Editing a minibinder against the iron-dependent repressor and activator IdeR

The target was IdeR from Mycobacterium: MGPEPGADDANLVRLTELPAGSPVAVVVRQLTEHVQGDIDLITRLKDAGVVPNARVTVETTPGGGVTIVIPGHENVTLPHEMAHAVKVEKV

The starting minibinder was: QSFSFSEESRKNLEKLRKKLEKALESGKISPKEAERLFRLVLAAEYWYDWYFYGDFEAENPEEREKVRGETLNRFRKLQKKLEKFLEKQ

This is the structural model for those sequences.
Amino acid sequence: MGPEPGADDANLVRLTELPAGSPVAVVVRQLTEHVQGDIDLITRLKDAGVVPNARVTVETTPGGGVTIVIPGHENVTLPHEMAHAVKVEKV
Amino acid sequence: QSFSFSEESRKNLEKLRKKLEKALESGKISPKEAERLFRLVLAAEYWYDWYFYGDFEAENPEEREKVRGETLNRFRKLQKKLEKFLEKQ
């Protein structure tokens, strides 16, 4: 096993692992298994535009929240536990 | 044996969504029940999209296939639950 679980693609990181302080363009790639049984969580992710292969701009804060920025739409801030469930690839 | 049939499954969800809209309009279900049922449709669509177009974190390919299978099962169970509710209306 490599140094990170599920790290067969070196570019995949959790939304919560992105550097704070500036917007980052990413592509949504993987979902963790422990989110699948939580209907409230997955519908909130879908409403935020966090769907497979979506290209979104993300801004993390030092407090652990993750804001999804989609042009022409209201920004959506995900709490840490929601953002933790999603792995992305930097563009 | 694979049961991953993408477009037919998606079309069936659209049919269920339309049936829910008609049930709400005709008063067969309350607005509160409709809200619950539409949330289940959203969840089914999300599991569908991840099963067919996404990927899952896993330690190995066997675990990945297990997680994919569970996702498909959740989608199918929700689809059947929605069909059952609408048949009773």
């Amino acid at each position: 096993m490599g140094p990170e679980p599920g790290a067969d693609d070196a570019n995949l990181v959790r939304l919560t692992e992105l550097p704070a302080g500036s917007p980052v363009a990413v592509v949504v790639r993987q979902l963790t298994e422990h989110v699948q049984g939580d209907i409230d969580l997955i519908t909130r992710l879908k409403d935020a535009g966090v769907v497979p292969n979506a290209r979104v701009t993300v801004e993390t804060t030092p407090g652990g929240g993750v804001t999804i920025v989609i042009p022409g739409h209201e920004n959506v801030t995900l709490p840490h536990e929601m953002a933790h469930a999603v792995k992305v690839e930097k563009v | 044996q694979s049961f991953s049939f993408s477009e037919e499954s998606r079309k069936n969800l659209e049919k269920l969504r339309k049936k829910l809209e008609k049930a709400l309009e005709s008063g067969k279900i309350s607005p509160k029940e409709a809200e619950r049922l539409f949330r289940l449709v959203l969840a089914a669509e999300y599991w569908y999209d991840w099963y067919f177009y996404g990927d899952f974190e896993a330690e190995n390919p066997e675990e990945r296939e297990k997680v994919r299978g569970e996702t498909l099962n959740r989608f199918r169970k929700l689809q059947k639950k929605l069909e059952k509710f609408l048949e009773k209306q």

All structures and effects on binding described here were predicted by computation, not measured in a laboratory.

The first trial, F56K+E57Q, seemed to leave predicted affinity far lower. In the binder's loop, F56 had rested against target L31 and Q36, while E57 formed salt bridges with target R14 and K87. The variant could not be placed reliably, so losing the ring, the negative charge or both may have been responsible. The starting sequence remained the working design.

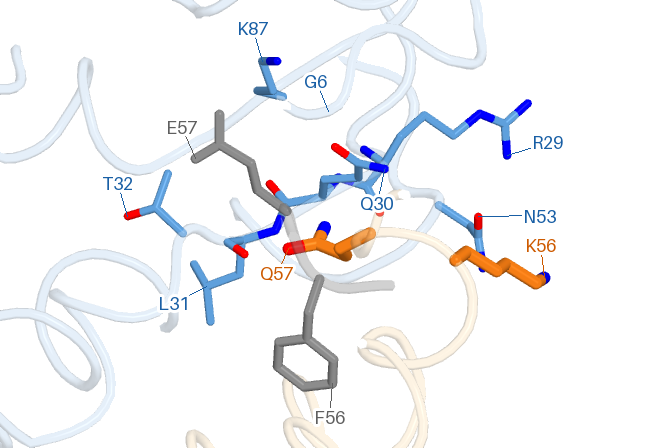
F56K+E57Q laid onto the earlier pose, with old side chains gray, new ones orange and target residues, including L31 and K87, blue. Only one of the repeated predictions is pictured each time, with dashes for its possible hydrogen bonds; the text goes by what most predictions agree on, which may be fewer bonds.

The effect of Y46R+R74N on modelled binding was a large reduction. Y46, on the binder's second helix, had lain among target I42, L45, K46, V50 and V51, and R74, on the third, against target Q36 and G37. No dependable pose emerged, but a charged arginine plausibly suited that largely nonpolar patch poorly.

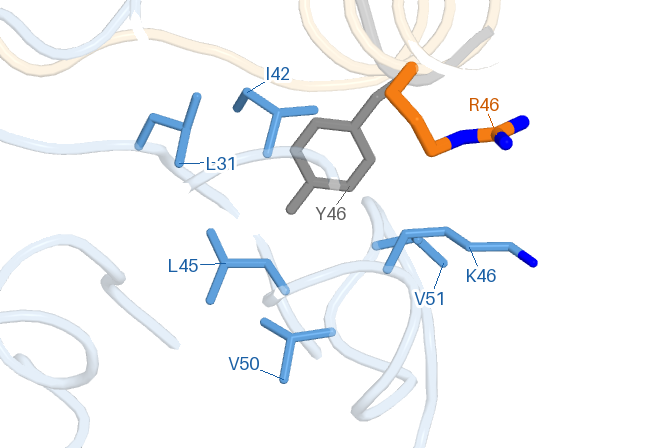
Y46R beside target I42, L45, K46 and V51.

Predicted binding after Y46M+D49L was stronger, and this became the working design. Methionine stayed against target I42, L45 and K46, giving up the tyrosine's hydrogen bond to the target V50 backbone. One turn along, leucine reached target V51 as well as P52, which the aspartate had already touched. Together they probably made a better nonpolar cover for the patch.

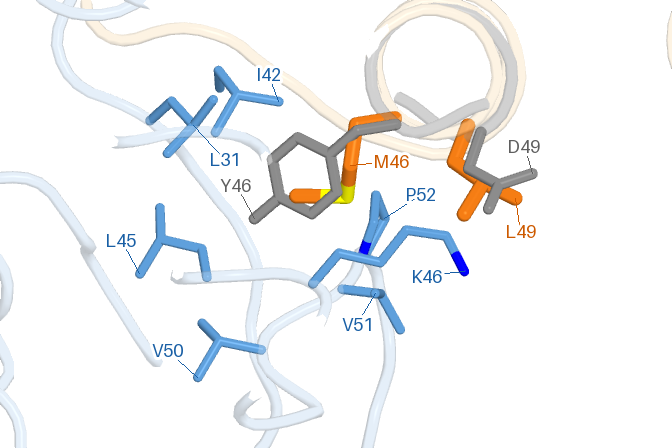
Y46M+D49L with target I42, L45, K46, V51 and P52.

L42V+A43D, in the second helix, strongly disfavored binding in the prediction. Valine kept target T43 but lost K46, and aspartate sat against target I39, as alanine had. Binder W47 also lost its hydrogen bond to the target Q36 backbone. Pressing a carboxylate against isoleucine was a likely cost, though the edits were not separated.

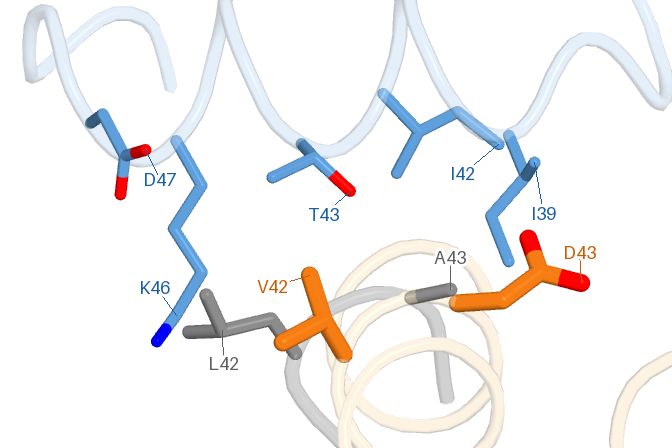
L42V+A43D near target I39, T43 and K46.

E57H+R64Y appeared to leave computed affinity much lower. Binder E57 had paired with target R14 and K87, and binder R64 with target D9. Neither replacement would normally carry the charge for those salt bridges, which may explain why no convincing arrangement of the complex was found.

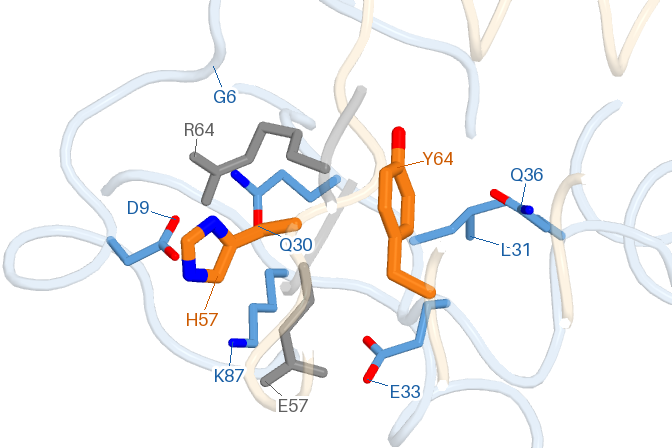
E57H+R64Y with target D9, L31 and K87.

Judged against the working design, the predicted effect of L42T+W47Y was an improvement, and both edits were kept. Threonine preserved the leucine's contacts with target T43 and K46. Tyrosine retained the tryptophan's hydrogen bond to the target Q36 backbone and its contact with target I39, and added packing against Q36. The smaller ring may have fitted better, but threonine could also have contributed.

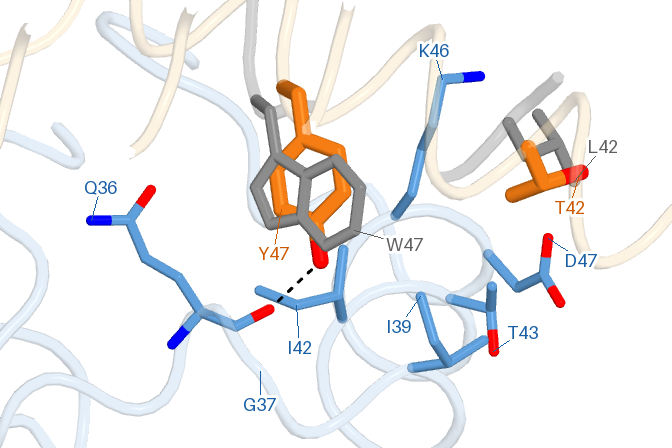
L42T+W47Y beside target Q36, I39, T43 and K46.

Modelled binding after Y53R+F56R was far weaker. The backbone of binder Y53 had hydrogen-bonded to target N53, and binder F56 had leaned on target Q36. With two arginines, the binder's placement became uncertain. Perhaps the rings helped shape the end of the helix and the adjoining loop.

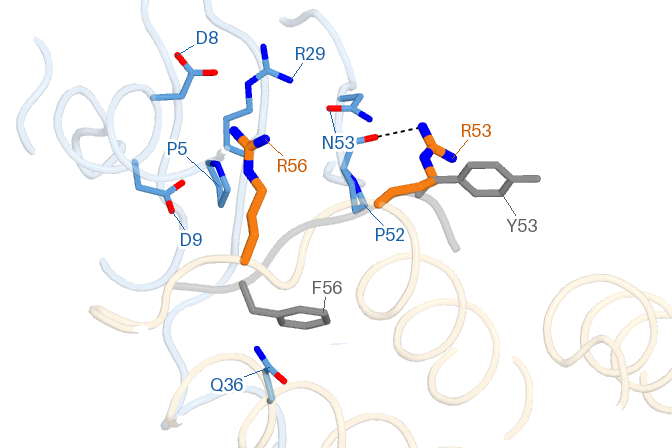
Y53R+F56R near target R29, Q36, P52 and N53.

R39G+A43E weighed heavily against predicted binding. Glycine removed the binder's salt bridge to target D40 and may have loosened the helix. Glutamate met target I39, and binder Y47 lost its hydrogen bond to the target Q36 backbone. That echoed the A43D variant, suggesting that an acid here disturbed the neighboring aromatic residue.

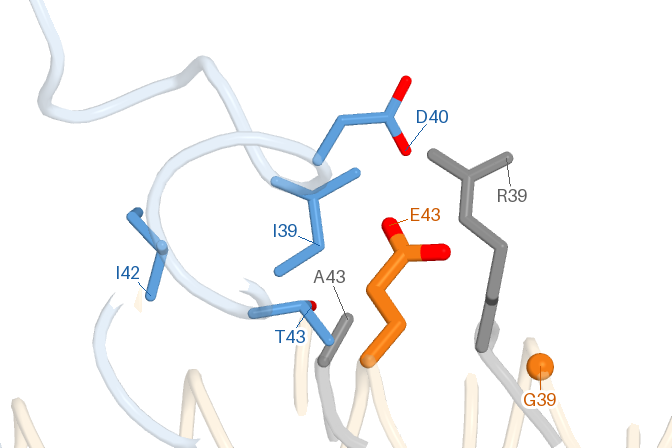
R39G+A43E with target I39, D40 and T43.

R39K+L49D seemed to leave predicted affinity about where it was, and was not carried forward. Lysine maintained the salt bridge to target D40 and added packing against target I39 and T43, whereas aspartate kept target P52 but lost V51. A gain may have offset a loss, or both changes may have mattered little.

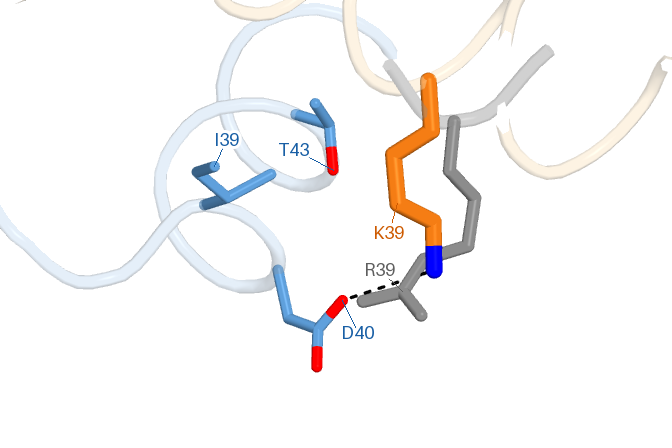
R39K beside target I39, D40 and T43.

The computed effect of L40R+V67G was a large reduction in binding. Binder L40 had only grazed target I39, and binder V67 target Q36, and the variant had no trustworthy pose. Such slight contacts did not explain the result; a new charge and a glycine within helices might have unsettled the binder's own fold.

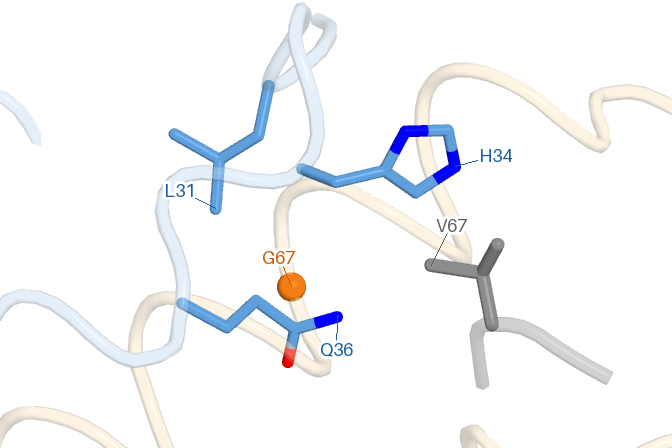
V67G laid onto the earlier pose, near target L31, H34 and Q36.

Binding after W50V+G54D was predicted to be weaker. Binder W50 had spread across target V28, R29, Q30, L31 and P52, of which valine reached only P52. The new loop aspartate touched target Q30 and P52 and hydrogen-bonded to the target L31 backbone, but binder Y53 and D55 lost hydrogen bonds. The additions apparently could not make up for those bonds and the broad indole surface.

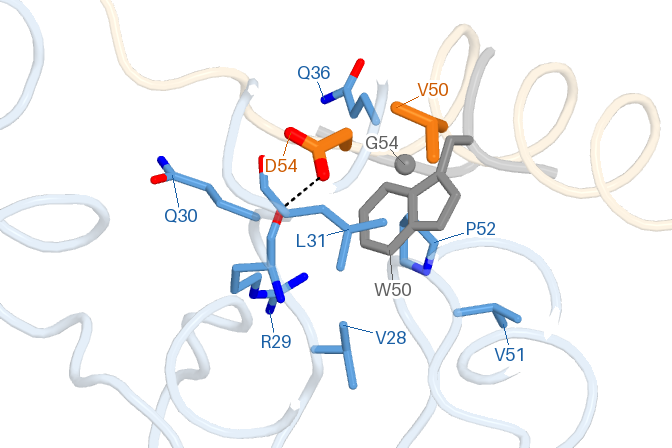
W50V+G54D with target V28, R29, Q30, L31 and P52.

R39K+K66R favored modelled binding and entered the working design. Lysine again lay along target I39 and T43 while pairing with D40. On the third helix, arginine formed a salt bridge with target E33, where binder K66 had made no lasting contact. Its longer reach probably helped, although the benefit could not be assigned to either edit alone.

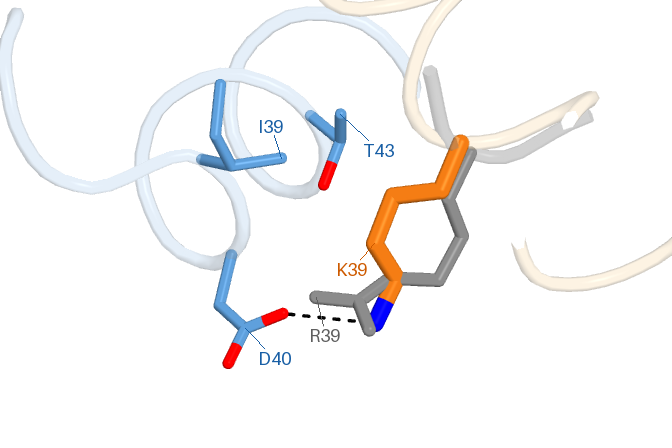
R39K near target I39, D40 and T43.

R66S+R74S appeared to leave expected affinity lower. Serine at binder position 66 gave up the bridge to target E33, and serine at 74 only brushed target Q36, against which arginine had packed. Both were probably too short to span the gap from the third helix.

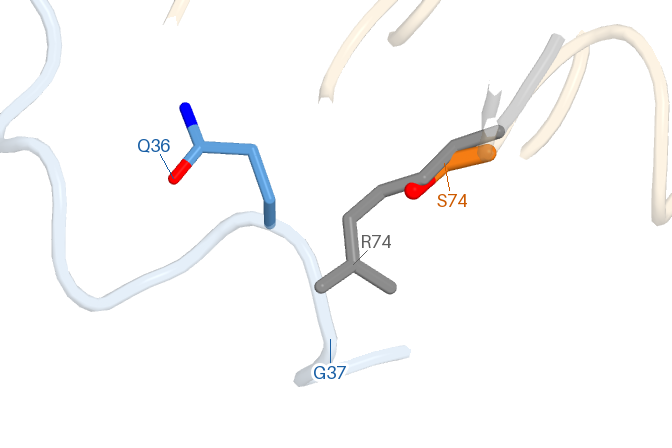
R74S beside target Q36 and G37.

The predicted effect of L40F+L49M was roughly neutral, so the working design stood. Phenylalanine made fuller contact with target I39, and methionine added target K46 to the leucine's partners, V51 and P52. However, binder Y47 lost its contact with target I39, so packing may have been redistributed more than improved.

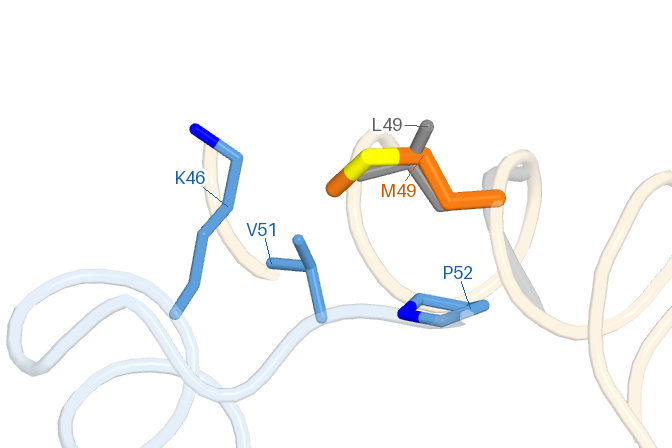
L49M with target K46, V51 and P52.

Computed binding after L49M+V67I was about the same, and neither edit was kept. Methionine covered target V51 and P52 as leucine had, and isoleucine replaced valine against target E33. These conservative exchanges preserved both the chemistry and the partners.

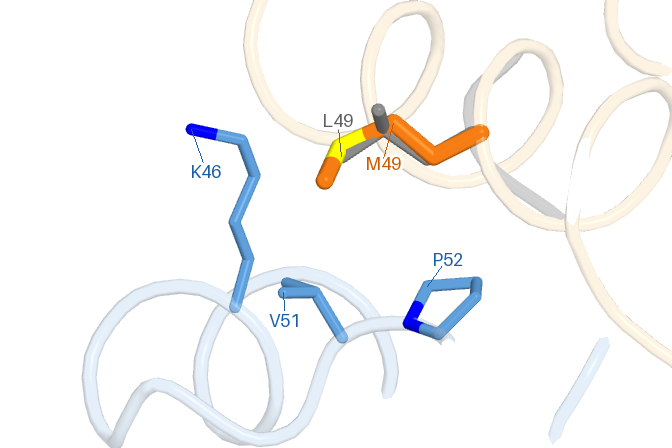
L49M near target K46, V51 and P52.

L49E+E57Q disfavored binding in the prediction. Glutamate at binder position 49 lost target V51, as did binder W50. Glutamine at 57 kept the backbone hydrogen bond with target L31 and the packing against target T32 and K87, but lost the salt bridges to R14 and K87. The missing charge pairing and thinner nonpolar cover could both have contributed.

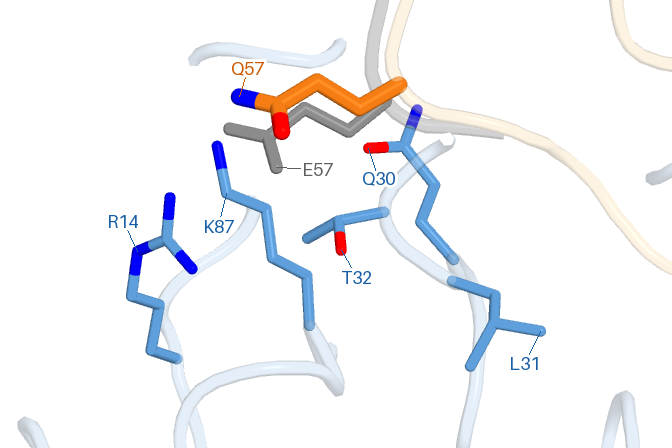
E57Q with target R14, L31, T32 and K87.

G54F+R66E seemed to leave modelled affinity far lower. Glutamate broke the salt bridge to target E33. Phenylalanine, replacing a loop glycine that had skimmed target R29 and P52, made only glancing contact with target L31. Binder W50 lost target V28 and V51, and binder Y53 its hydrogen bond to target N53, suggesting that the added bulk distorted the turn.

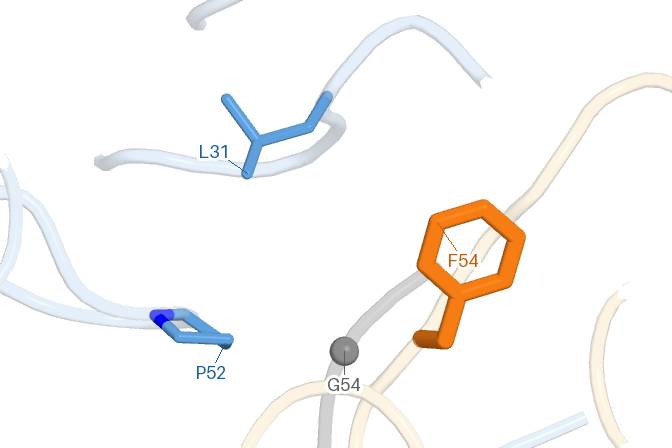
G54F beside target L31 and P52.

The best design overall carried R39K+L42T+Y46M+W47Y+D49L+K66R and was predicted to bind far better than the start: QSFSFSEESRKNLEKLRKKLEKALESGKISPKEAERLFKLVTAAEMYYLWYFYGDFEAENPEERERVRGETLNRFRKLQKKLEKFLEKQ

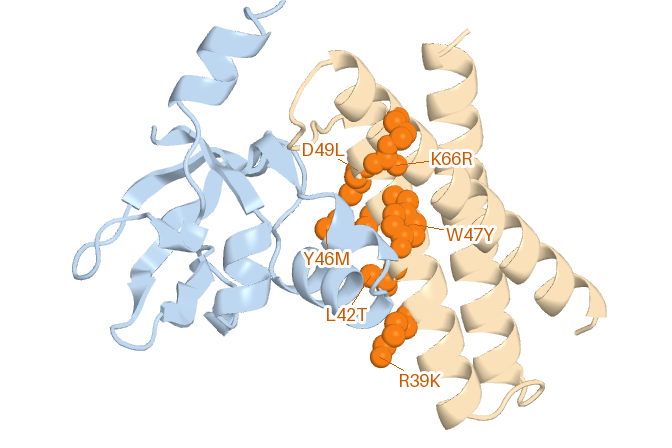
The final complex, with the target pale blue, the binder pale orange and side chains changed from the start as orange spheres.

Taken together, the predictions favored a largely nonpolar face on the binder's second helix: M46 against target I42, L45 and K46, leucine or methionine at 49 over target V51 and P52, and the broad W50 ring across target V28 to L31. Beside these, binder Y47 supplied a ring and a hydrogen bond at target Q36, with compact T42 and small A43 nearby on the same helix. Around that core they favored complementary charges, pairing binder K39 with target D40, E57 with target R14 and K87, R64 with target D9 and R66 with target E33.

Because the edits came in pairs, these individual preferences remained inferences. With that caution, the predictions argued against an acid at binder position 43, arginine at 46, a small residue at 50, bulk at 54, basic replacements for the rings at 53 and 56, glycine at helical positions 39 or 67, and removal of the flanking salt bridges.